Substitutions in a minibinder against an actinomycete SCP2 domain-containing protein

Target, an SCP2 domain-containing protein from Actinomycetes: MTATTPLTLDPVELRTALNDDPEFSLQARHWNSTVRIGADGRNWLVRIIDGIVTDVDTAATPFDAWDFQLSGTSEHWAQLLAPVPAAFFQDYYAAMLYHGFAIEGDMQQIMAYYPAIRRSLDVIRALANQEVSA

Starting binder, 94 residues: MSEEDREYIEKKLREVAAFAESVKEEKGGELTPEDRVKLWKDVKRKYAEELKKKYPKHKDDVNGAVYGVLLMVARGDSPEEIERFIEAFIKELQ

The site is largely helical. Binder helix 2 lies against target M107, Q108, M111, A112, Y113 and P115, helix 3 meets target Y93, M111 and Y114 near the charged D91 and R118, and helix 4 reaches target F88, L97 and Y98. All structures are predicted, and each effect comes from comparing computed interfaces, with nothing measured. Every design applies substitutions to the best binder so far, called the incumbent.

Design 1 combines L71I and F85Y. Binder L71 rests against target Y93, M111 and Y114, and binder F85 against target L97. Predicted affinity decreases, and the starting binder is kept. No reliable placement emerges, so contacts cannot show whether the altered branching or the added hydroxyl is responsible.

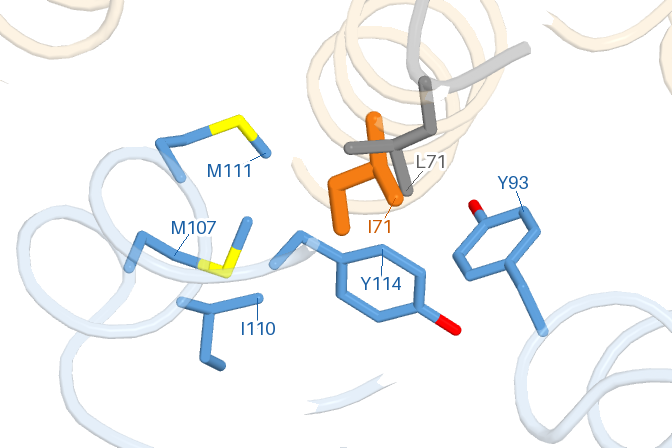
L71I with target Y93, M111 and Y114, showing the old side chain in gray, the new one in orange and target residues in blue. Here and below, any dashes link polar atoms that lie close in one sampled model; the text counts only contacts that most of the models share.

Design 2 introduces A65H in helix 3, where the alanine only grazes target L97. It is a far better predicted binder and becomes the incumbent. The histidine lies against target L97 and Y98 and hydrogen-bonds to Y98, while the backbone of binder G64 gains a hydrogen bond to target Y93. The ring probably fills space that alanine leaves open while offering the tyrosine a polar partner.

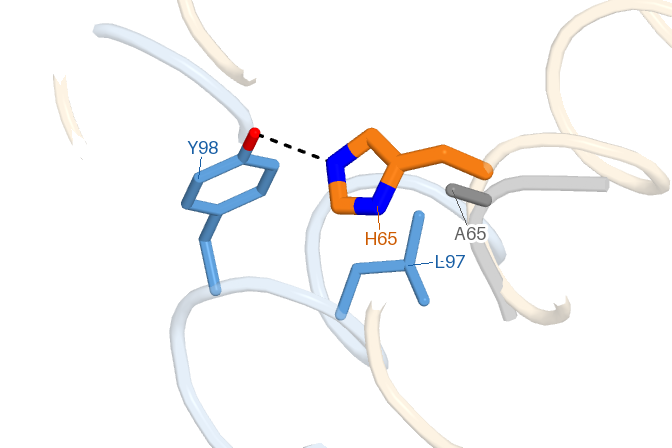
A65H beside target L97 and Y98.

Design 3 carries L71R, replacing the leucine that contacts target Y93, M111 and Y114. It scores far below the incumbent and is set aside. The binding arrangement is uncertain, but burying a charge among methionine and aromatic side chains is likely to be costly.

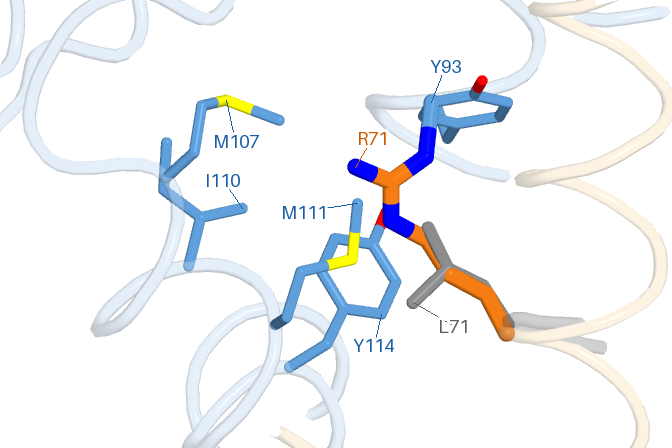
L71R with target Y93, M111 and Y114.

Design 4 pairs W40F with H65A. The tryptophan covers target M107, Q108 and M111, and the histidine engages target L97 and Y98. Predicted affinity is far lower, and neither substitution is kept. The complex cannot be modelled with confidence. Reverting the histidine probably contributes, while the share of W40F is unresolved.

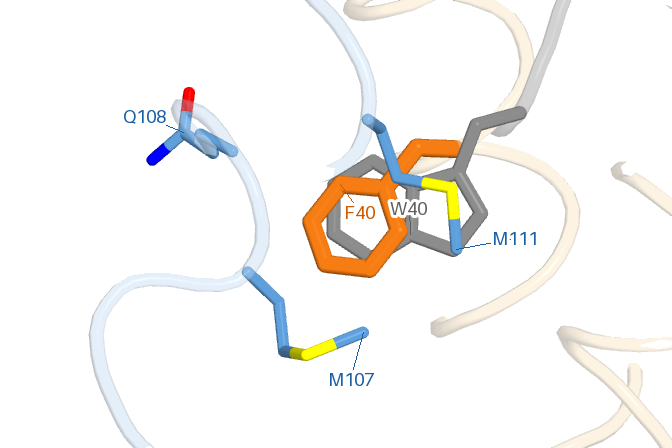
W40F with target M107, Q108 and M111.

Design 5 makes G68K at a helix 3 glycine that just brushes target Y93. The result is a poorer predicted binder, so glycine stays. The lysine forms a salt bridge with target D91 and touches target Y93 and L97, but binder G64, R75 and F85 lose their respective contacts with target Y93, R118 and L97. A long side chain here may wedge the surfaces apart.

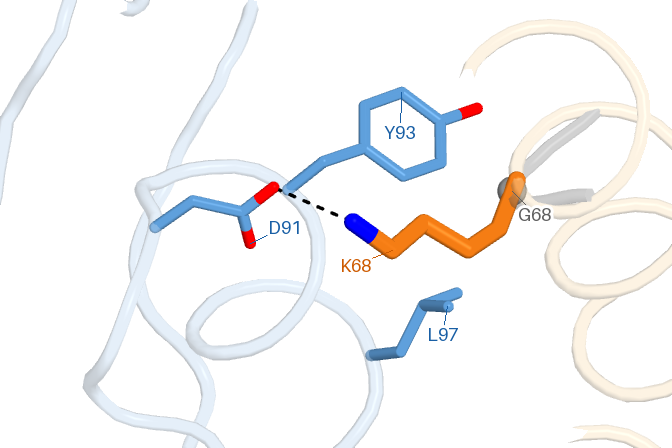
G68K among target D91, Y93 and L97.

Design 6 introduces L70M at a helix 3 leucine with no persistent target contact. Predicted affinity increases, making this the incumbent. The methionine touches target M111, plausibly because its flexible, unbranched chain reaches a nonpolar surface that leucine misses.

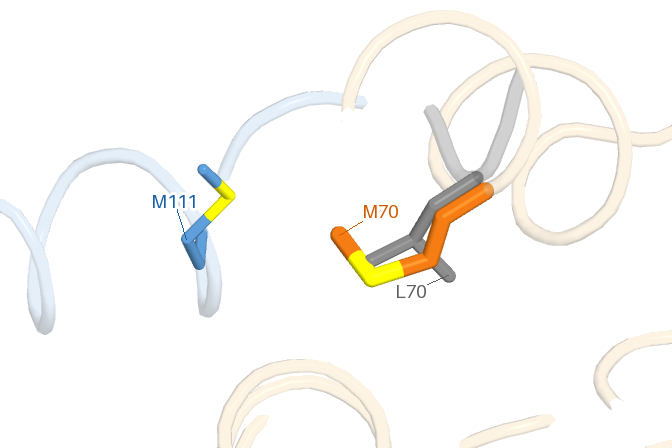
L70M beside target M111.

Design 7 carries N63A, shortening a helix 3 residue that skims target Y93. Predicted affinity is essentially unchanged, and the incumbent stands. The alanine makes no lasting contact, suggesting that the asparagine contributes little.

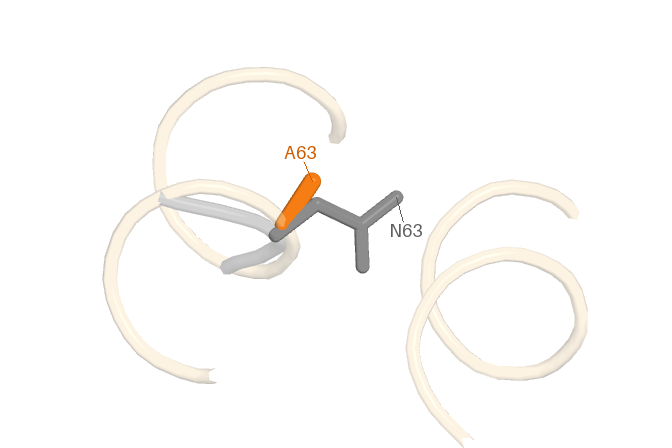
N63A, with no target residue near enough to be drawn.

Design 8 makes V37E in helix 2, where valine sits against target Q108 and A112. It is a far poorer predicted binder and is dropped. The binder docks differently, with the glutamate touching target V12 and forming a salt bridge with target R15. The snug original position probably accommodates a charge badly.

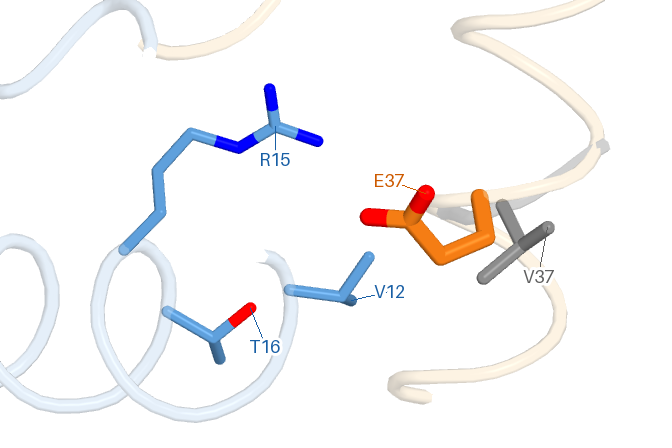
V37E near target V12, R15 and T16, with the old binder superimposed on the new pose.

Design 9 combines D61K and R75I in helix 3. The aspartate has no stable target contact, whereas the arginine pairs with target D91 but lies near the like-charged target R118. This design scores above the incumbent and replaces it. The lysine hydrogen-bonds to the backbone of target L97, and the isoleucine nestles against target Y114, P115 and R118. The new bond, nonpolar contact and relief of repulsion may all help, but the two substitutions are not separated.

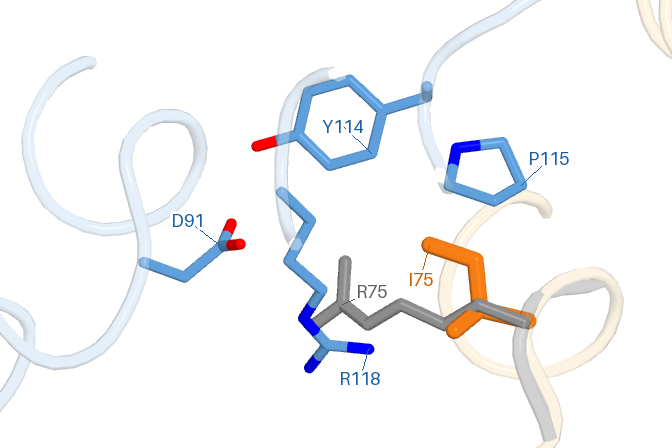
R75I with target D91, Y114, P115 and R118.

Design 10 introduces E92Y in helix 4, where the glutamate now only brushes target Y98. It scores about level with the incumbent and is not adopted. The tyrosine is equally marginal, apparently too peripheral to gain from its ring.

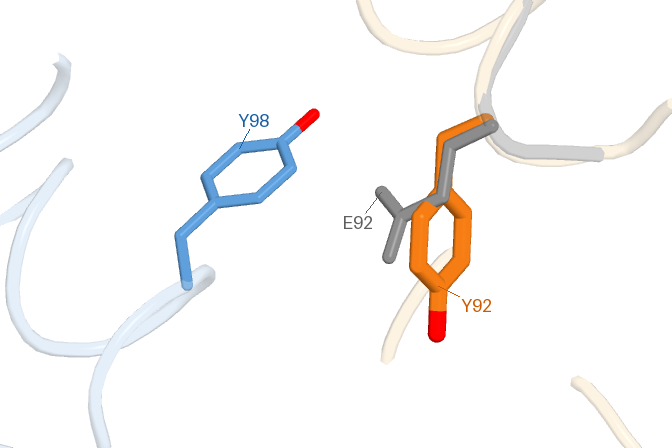
E92Y beside target Y98.

Design 11 carries K41Q in helix 2. The lysine, hydrogen-bonded to target Q108 in the starting complex, scarcely meets it in the incumbent. Predicted affinity holds about steady, and lysine is retained. Glutamine makes a similarly faint contact, so the charge seems unimportant.

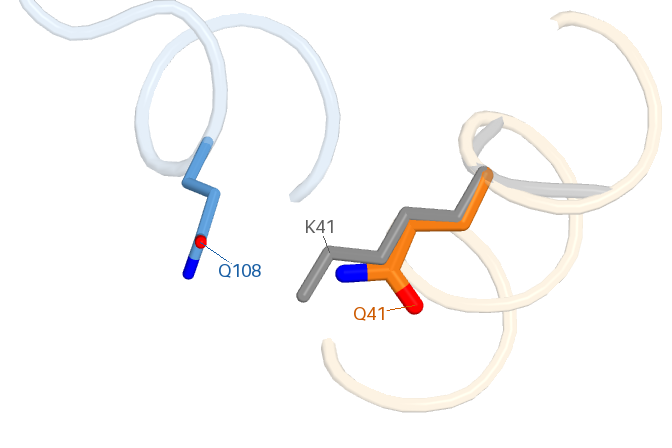
K41Q beside target Q108.

Design 12 makes W40I, replacing the ring that spans target M107, Q108 and M111. Predicted affinity decreases sharply, and tryptophan stays. Isoleucine reaches only target M111, while binder V37 loses target Q108 and binder M70 loses target M111. The broad indole appears both to cover the target helix and to support neighbouring contacts.

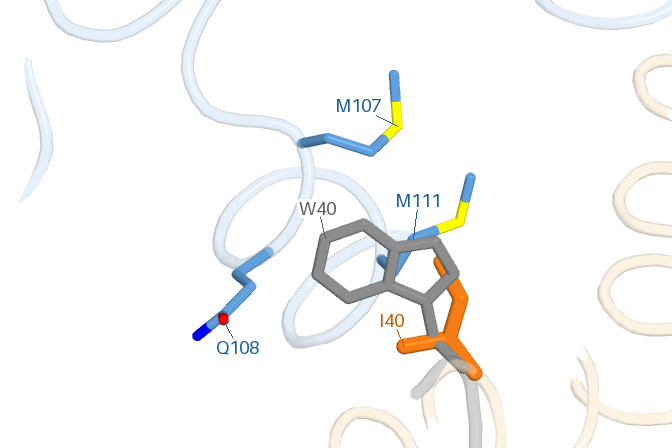
W40I with target M107, Q108 and M111.

Design 13 pairs N63F with H65W. The asparagine grazes target Y93, and the histidine contacts target L97 and Y98, hydrogen-bonding to the latter. The pair scores below the incumbent and is discarded. Phenylalanine finds no consistent partner. Tryptophan touches both of the histidine's partners without the hydrogen bond, and binder K61 loses its bond to target L97, although binder A88 gains contact with target Y98. The lost bonds may explain the decline, but neither substitution is tested alone.

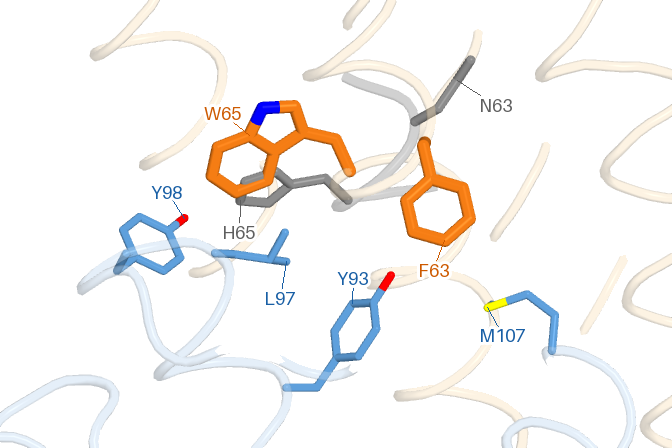
H65W and N63F with target Y93, L97, Y98 and M107.

Design 14 introduces K41S at the lysine that lightly touches target Q108. It is a comparable predicted binder, leaving the incumbent in place. Serine has no sustained contact, again suggesting a tolerant position. The bond from binder K61 to target L97 also disappears, so it may matter little by itself.

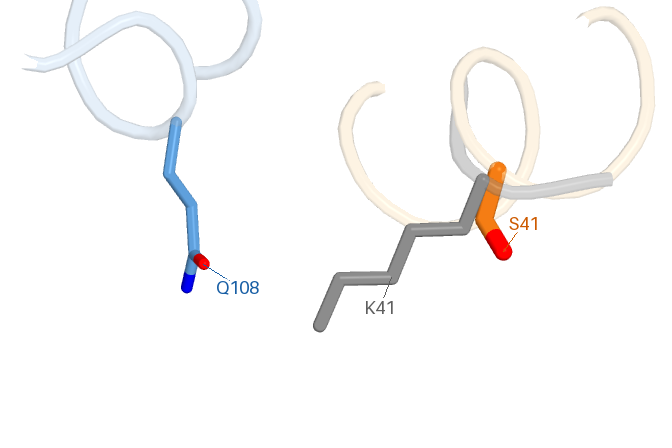
K41S beside target Q108.

Design 15 combines P33Y and I75Y. The proline lies against target A112 and Y113, and the isoleucine against target Y114, P115 and R118. Predicted affinity is much lower, and neither is carried forward. Binder Y33 keeps the proline's partners and hydrogen-bonds to target Q108, but binder Y75 lacks the contact with target Y114, and binder V37 loses target A112. Either bulky ring could be disturbing the fit.

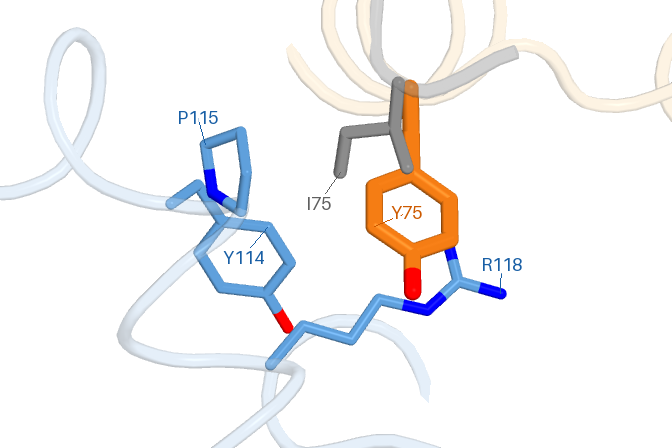
I75Y with target Y114, P115 and R118.

Design 16 pairs R36M with L71P. The arginine touches target A112 and P115 and hydrogen-bonds to the A112 backbone, while the leucine meets target Y93, M111 and Y114. The design scores far below the incumbent, which is retained. Methionine preserves the packing without the bond, and proline contacts only target Y114. Binder F85 gains target F88, but binder D77 approaches the like-charged target D91. Proline probably distorts helix 3, although the lost bond may also count.

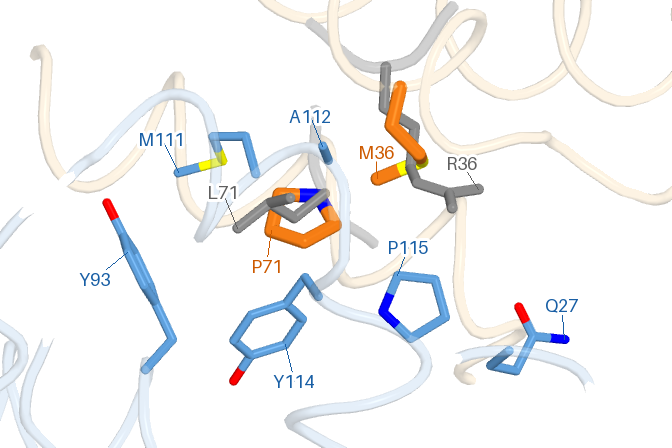
R36M and L71P with target Y93, M111, A112, Y114 and P115.

The best of the series is design 9, which carries D61K, A65H, L70M and R75I. It has a confidently modelled interface and far higher predicted affinity than the starting binder.

Its sequence is: MSEEDREYIEKKLREVAAFAESVKEEKGGELTPEDRVKLWKDVKRKYAEELKKKYPKHKDKVNGHVYGVMLMVAIGDSPEEIERFIEAFIKELQ

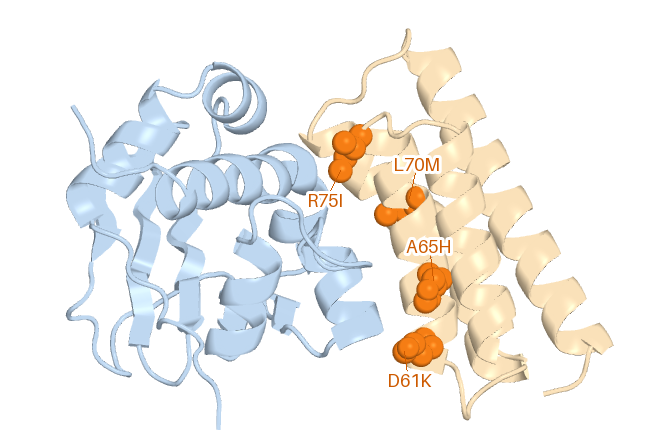
The final complex, with the target in pale blue, the binder in pale orange and side chains that differ from the start as orange spheres.

The predictions favor a nonpolar core around target M111, built from a broad tryptophan at binder position 40, tyrosine at 67, a flexible methionine at 70 and leucine at 71. They strongly favor histidine at binder position 65, which gives target Y98 both packing and a hydrogen bond. Around target A112, the preferred binder keeps compact P33 and V37 and the backbone-directed bond of R36. It also carries K61 and the aliphatic I75, favored as a pair, and its D77 forms a salt bridge with target R118. Binder positions 41, 63 and 92 appear tolerant of the single substitutions tried. The predictions argue against charge at binder positions 37 and 71, a long side chain at 68 and a smaller one at 40, and, on the weaker evidence of paired substitutions, against proline at 71 and larger rings at 33, 65 and 75. A new salt bridge is not expected to compensate for disrupted packing.